# Designing a nanobody against a Thermodesulfobacteriota cytotoxin

Target cytotoxin, possibly a single domain: MDSKRTKAFKSLFNNLPDNIKESARKQYKVFLENQSHPSLRRKQVGSTRNNRFKVYEVTICMGYRATYFRDEDVYVWFWIGTHDSFDKRY

Starting nanobody: QVQLQESGGGLVQPGGSLRLSCAASGSIDNIIEMGWYRQAPGKQRELVAAISFEGRTDYADSVKGRFTISRDNAKNTVYLQMNSLKPEDTAVYYCTADDVLRGVQYWGQGTQVTVSS

Predicted complex (target, then binder):
Amino acid sequence: MDSKRTKAFKSLFNNLPDNIKESARKQYKVFLENQSHPSLRRKQVGSTRNNRFKVYEVTICMGYRATYFRDEDVYVWFWIGTHDSFDKRY
Amino acid sequence: QVQLQESGGGLVQPGGSLRLSCAASGSIDNIIEMGWYRQAPGKQRELVAAISFEGRTDYADSVKGRFTISRDNAKNTVYLQMNSLKPEDTAVYYCTADDVLRGVQYWGQGTQVTVSS
Repeated sequence: MDSKRTKAFKSLFNNLPDNIKESARKQYKVFLENQSHPSLRRKQVGSTRNNRFKVYEVTICMGYRATYFRDEDVYVWFWIGTHDSFDKRY
Repeated sequence: QVQLQESGGGLVQPGGSLRLSCAASGSIDNIIEMGWYRQAPGKQRELVAAISFEGRTDYADSVKGRFTISRDNAKNTVYLQMNSLKPEDTAVYYCTADDVLRGVQYWGQGTQVTVSS
């Protein structure tokens, strides 16, 4: 599994509270072991504007989510933050 | 905001070549794909070629083997090398860039390519 993180994702992650960063690291380990794990609540939330990539959301913890899109075998994480702030875009 | 500056269009004879360029500037850190669309008079806009952040390319069947998309990450510029041009390639060519964080697709103003004797 190849995972990449955008510059924006790294910045958003670095600005998270420490307890949220820890939850994100834990959920990423869960994701690596089983992308269908129930705690992830993974769902497709839309597609990129060009309709070429599906956008997925996973749950980090209460109130926090992260998103990625899949380019063939590469998972590209591009956003992490509060659930309300993301729903307005997708 | 992202600005796209296209260049390289023009008039060329069948069998000739052109190279289109598109330079991206502004808030480009979240562009995950750039590409070229074209629209001929009376026809729908169609994807010609795309190149992803990771360098994966995709082409319309009608141009495969004749057109090549490439990207210079240092210059934030994509190129479309168009060889063996046919009258059917005549169209306005638009550069696009897709910002995944903002959920927005940016479009250039277009450049005319005319393939005619």

The site spans a target sheet (including F53, F69, D71, V76 and F78), nearby helices, and loops bearing R49, N50, R52, E72 and R89. Both chains are numbered sequentially, without antibody conventions. All structures and effects on binding here are computed, not measured. Each round alters the current lead, initially the starting nanobody, and swaps carry forward only where stated.

## Round 1

Binder D29 forms a salt bridge with target K7, V100 meets target F69, F78 and Y90, and V104 grazes target R49. What do D29Y, V100W and V104M do?

Result: The predicted effect is negative, with no reliable pose. Lost charge pairing or added bulk could be responsible.

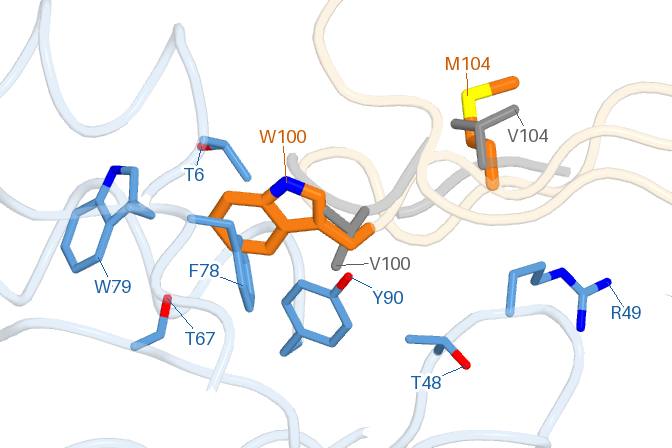
V100W and V104M overlaid on the earlier pose near target R49, F78 and Y90, with old side chains gray, new ones orange and target residues blue. The close-ups each come from a single predicted structure, whose polar contacts are dashed; the text follows the consensus of the predictions, so the two can differ.

## Round 2

Binder D98 in CDR3 hydrogen-bonds to target N50. How does D98S fare?

Result: It ranks about level. Serine only brushes N50, so those bonds seem dispensable here.

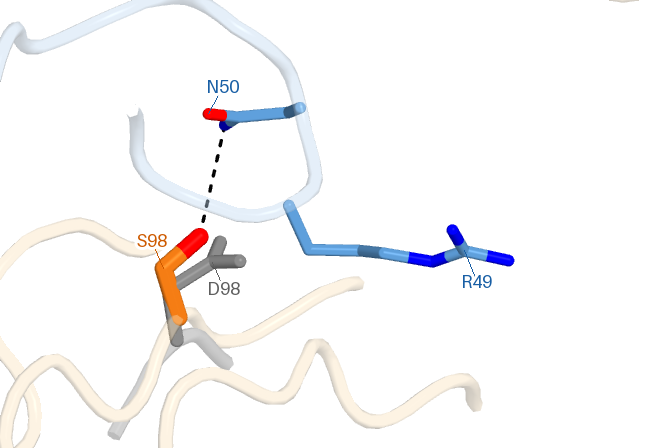
D98S beside target R49 and N50.

## Round 3

Binder R56 in CDR2 forms salt bridges with target D71 and E72 but lies near positive R52. What follows from R56E?

Result: It underperforms in silico, and its placement is uncertain. The two target acids probably repel glutamate.

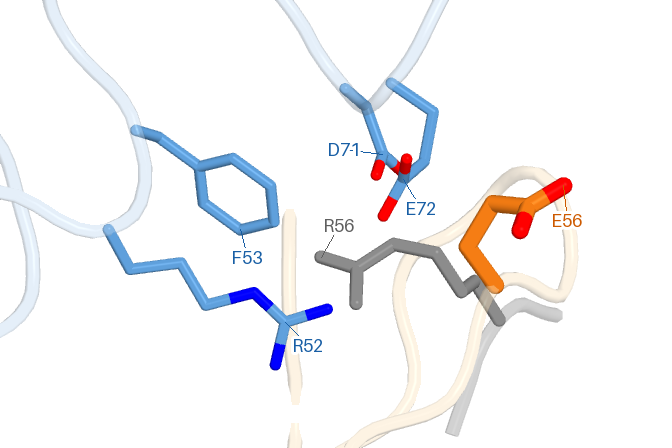
R56E with target R52, D71 and E72.

## Round 4

Binder Q105 in CDR3 rests against target R49. What about Q105E?

Result: It ranks lower and lacks a dependable pose. The contacts do not explain why an acid beside arginine fails to help.

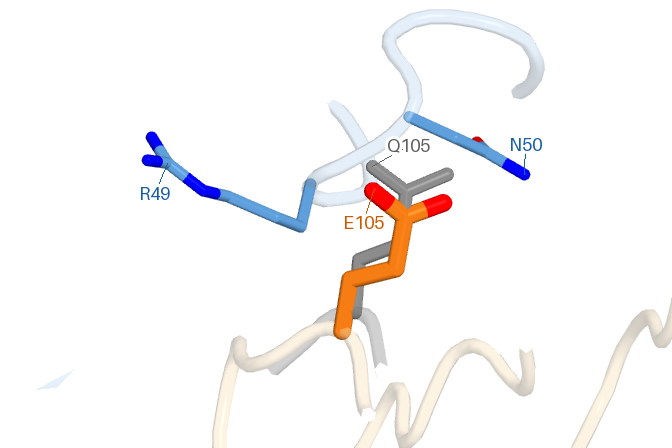
Q105E near target R49 and N50.

## Round 5

Binder R56 pairs with target D71 and E72. How does the uncharged ring of R56Y compare?

Result: It comes out behind in the prediction, without a settled pose. This lead may depend on those salt bridges.

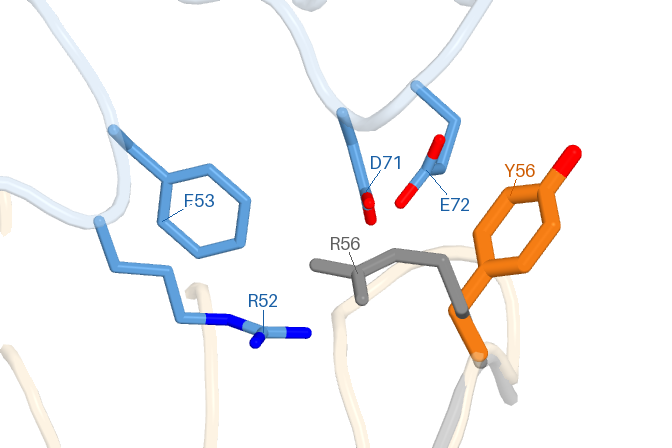
R56Y with target R52, D71 and E72.

## Round 6

Binder N30 in CDR1 hardly reaches target T6 and A8. What does N30Y change?

Result: The predicted effect is strongly positive, and the swap is kept. Tyrosine lies against target A8 and F78, probably covering nonpolar surface that asparagine leaves open. Binder F53 gains target T6 and F69, although D29 loses target K7.

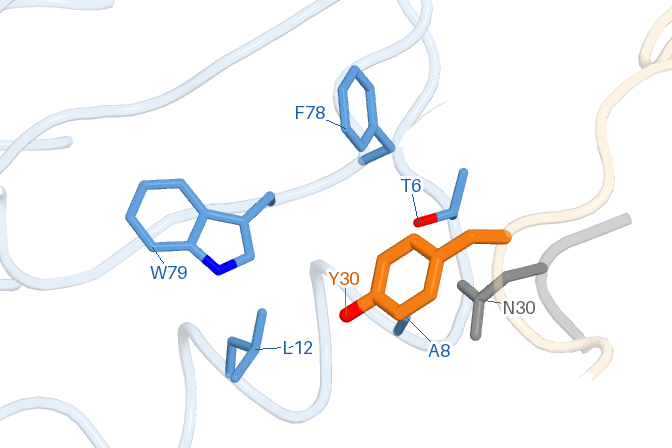
N30Y among target T6, A8 and F78.

## Round 7

With Y30 installed, binder R56 still bridges to target D71 and E72. How does R56Y fare now?

Result: It outperforms in silico and joins the lead. The ring lies along D71 and E72, and binder F53 gains a backbone hydrogen bond to D71. Only Y30 distinguishes this from round 5, suggesting that its extra anchoring makes the salt bridges expendable.

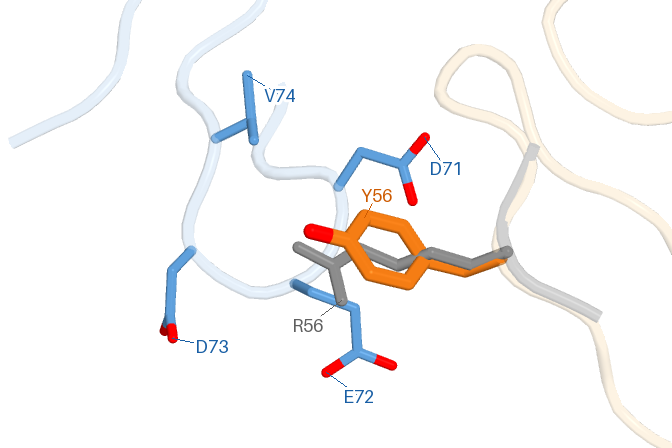
R56Y beside target D71 and E72.

## Round 8

Binder D58 pairs with target R52, V100 touches target T48, F69 and F78, and R102 skims target R89 and Y90. What do D58Y, V100L and R102I yield?

Result: The variant ranks far lower, with no trustworthy pose. No single swap can be blamed.

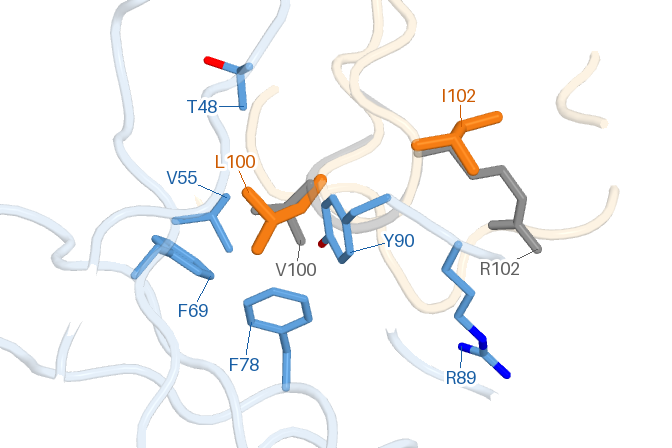
V100L and R102I near target F69, F78, R89 and Y90.

## Round 9

Binder E54 in CDR2 forms a salt bridge with target K4 and contacts target D71 and V74. What does E54L do?

Result: The predicted effect is negative. Leucine retains D71 and V74, but apparently gains nothing here to offset the lost salt bridge.

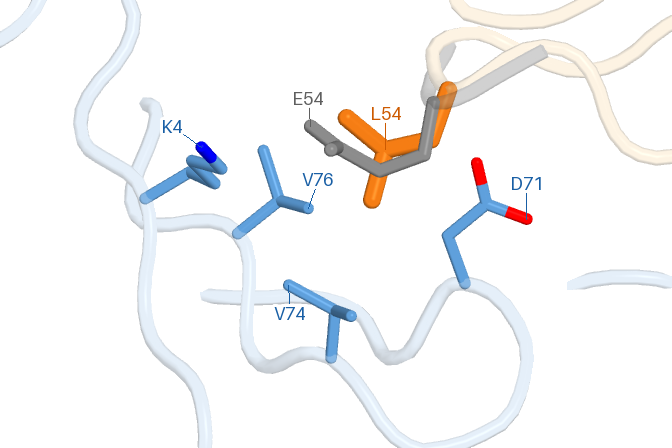
E54L among target K4, D71 and V74.

## Round 10

Binder F53 covers target T6, F69 and V76, and its backbone bonds to target D71. How does F53M compare?

Result: It falls far behind in the prediction. Methionine keeps only V76, and binder E33 shifts toward target R49. A flexible chain probably cannot replace the flat ring.

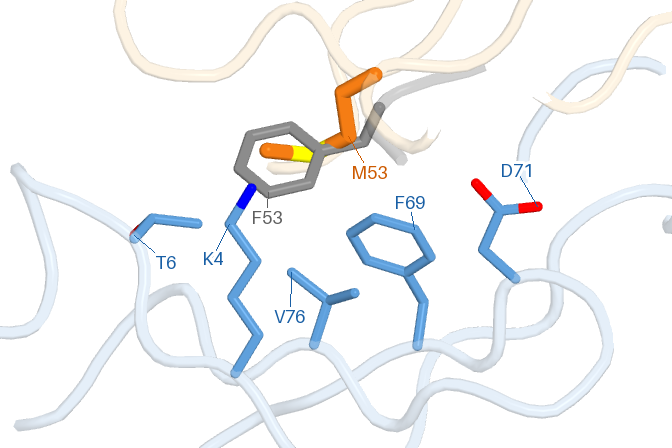
F53M with target T6, F69 and V76.

## Round 11

Binder F53 covers target T6, F69 and V76; Y56 flanks target D71 and E72; L101 meets target F78, W79 and R89. What about F53L, Y56K and L101W?

Result: Together they underperform badly in silico. K56 pairs with E72, but L53 makes no lasting contact and W101 loses F78. Removing the ring at 53 plausibly contributes, as in round 10.

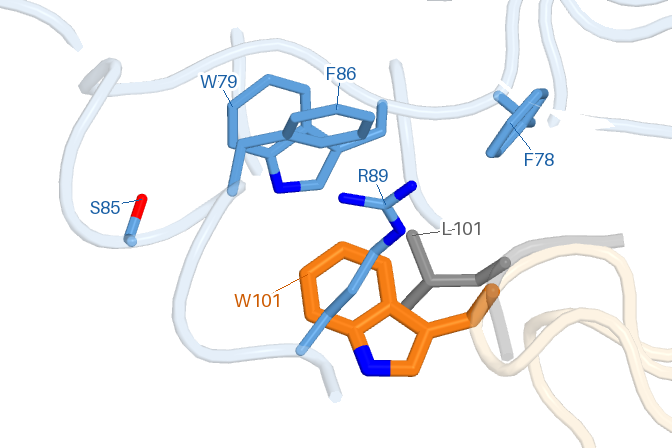
L101W near target F78, W79 and R89.

## Round 12

Binder D29 grazes target A8, Y30 covers target A8 and F78, and S52 touches target F53 and hydrogen-bonds to D71. What follows from D29G, Y30L and S52M?

Result: The predicted effect is strongly negative, and the pose is unresolved. Losing the tyrosine or serine's hydrogen bond could each matter.

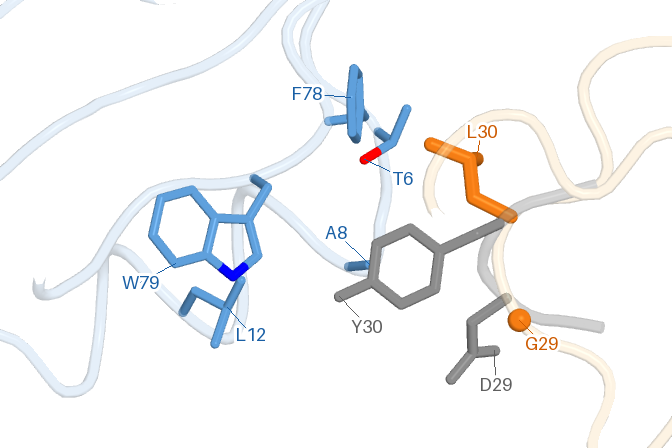
Y30L and D29G overlaid on the earlier pose near target A8 and F78.

## Round 13

Binder E54 pairs with target K4, L101 meets target F78, W79 and R89, and R102 skims target R89 and Y90. How do E54Q, L101W and R102I fare?

Result: They rank much lower. W101 reaches target F86 and I102 rests on Y90, but the K4 salt bridge and L101's F78 contact disappear, perhaps outweighing those gains.

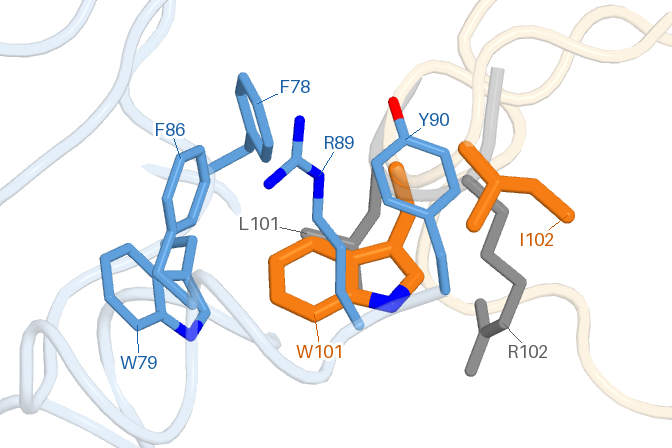
L101W and R102I near target W79, F86, R89 and Y90.

## Round 14

Binder Y30 covers target A8 and F78, F53 covers target T6, F69 and V76, and G103 skirts target S47, R49 and Y90. What do Y30W, F53W and G103Q bring?

Result: The variant comes out far behind in the prediction. W30 adds target W79 and Y90, W53 adds K4, and Q103 bonds to the S47 backbone. However, position 53 loses its D71 bond and binder E33 loses target N50, so the bulk may displace the binder.

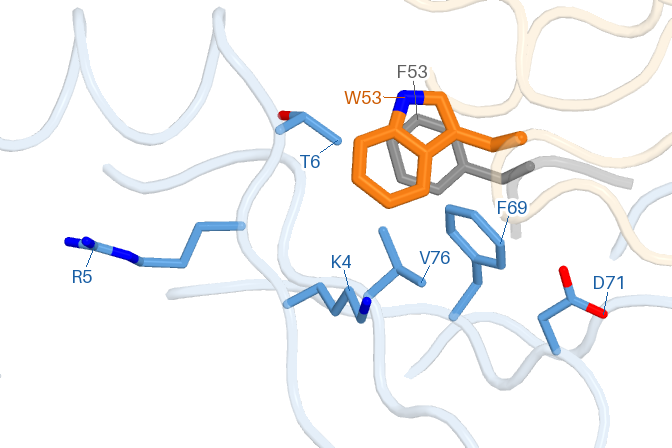
F53W among target K4, T6, F69 and V76.

## Round 15

Binder E54 and D58 pair with target K4 and R52 respectively, while V100 touches target T48, F69 and F78. What do E54L, D58N and V100I do?

Result: The trio outperforms in silico, and all are kept. L54 now packs against target K4 and V76 besides D71 and V74, I100 trades T48 for V55, and N58 only brushes R52. Since E54L alone ranks lower, one or both companions must matter, possibly by improving the nonpolar fit.

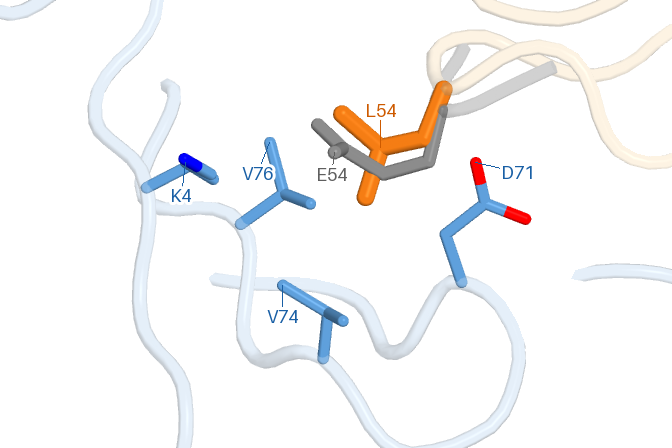
E54L with target K4, D71, V74 and V76.

## Round 16

Binder Y56 lies along target D71 and E72. What happens on reverting with Y56R?

Result: It ranks lower. The salt bridges return, but binder F53 loses target F69 and its D71 bond, and L54 loses K4. Tyrosine seems to help seat its neighbors.

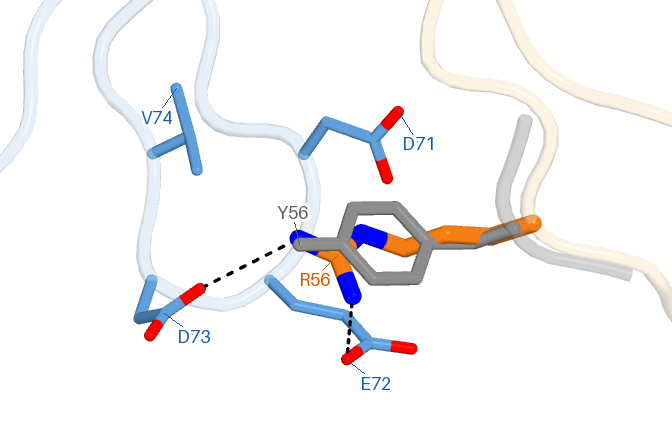
Y56R beside target D71 and E72.

## Round 17

Binder G103 in CDR3 skirts target S47, T48 and R49. What does G103S change?

Result: The prediction is essentially unchanged, and the lead stays. Serine bonds to the S47 backbone and touches target Y90, without evident benefit.

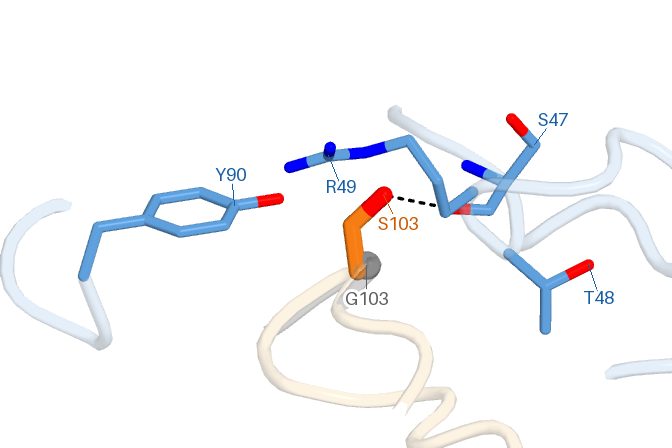
G103S near target S47 and Y90.

## Round 18

Binder E33 in CDR1 hydrogen-bonds to target N50, pairs with R52 and touches target F53. How does E33L compare?

Result: It underperforms in silico. Leucine still touches R52 and F53 but forms neither polar link, and binder D98 also loses its N50 bond. This spot appears to need polar partners.

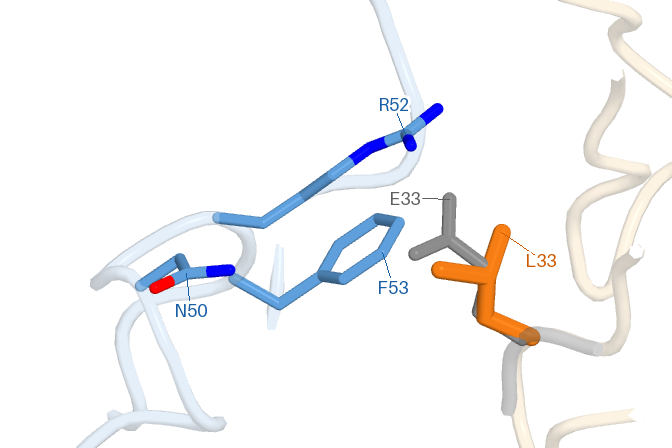
E33L with target N50, R52 and F53.

## Round 19

Binder D29 has no stable contact, V104 grazes target R49, and L101 meets target F78, W79 and R89, bonding to R89 through its backbone. What about D29L, L101P and V104T?

Result: The predicted effect is strongly negative. L29 reaches R89, T104 has no stable partner, and P101 moves to target S47, V55, F86 and Y90. Proline lacks a backbone NH and may reshape CDR3, though its role is not isolated.

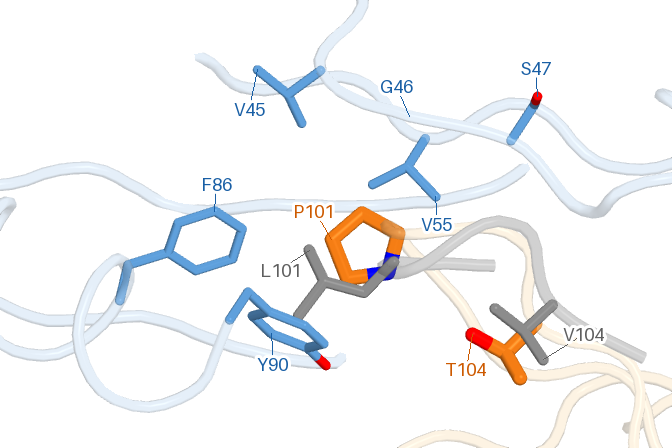
L101P and V104T near target S47, V55 and Y90, with the old binder overlaid on the new pose.

## What the target wants

The best design comes from round 15 and carries N30Y, E54L, R56Y, D58N and V100I. It ranks far above the start, with a confidently predicted interface.

Final nanobody: QVQLQESGGGLVQPGGSLRLSCAASGSIDYIIEMGWYRQAPGKQRELVAAISFLGYTNYADSVKGRFTISRDNAKNTVYLQMNSLKPEDTAVYYCTADDILRGVQYWGQGTQVTVSS

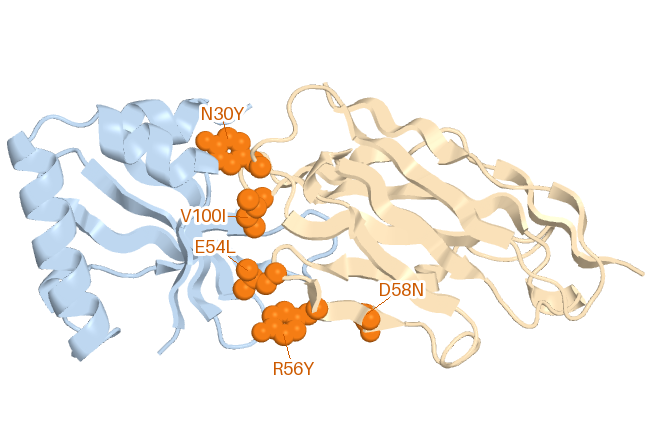
The final complex, with the target pale blue, the binder pale orange and changed side chains as orange spheres.

The predictions favor a nonpolar center: binder Y30 on target A8 and F78, binder F53 on target T6, F69 and V76, and aliphatic I32, I100 and L101 around target F69, F78 and W79. Beside target D71 and E72, tyrosine is preferred at binder 56 once Y30 is present, while L54 is favored only alongside N58 and I100.

At the polar edge, they favor an acid at binder 33 for target N50 and R52. The best design also retains binder S52's hydrogen bond to target D71 and Q105 against target R49. Serine is tolerated at binder 98 and 103.

The predictions argue against glutamate at binder 56 or 105, methionine at 53 and leucine at 33. Tryptophan at 30, 53, 100 or 101, and proline at 101, appear only in losing combinations, so they warrant caution. Extra contacts are a poor guide when established ones are displaced.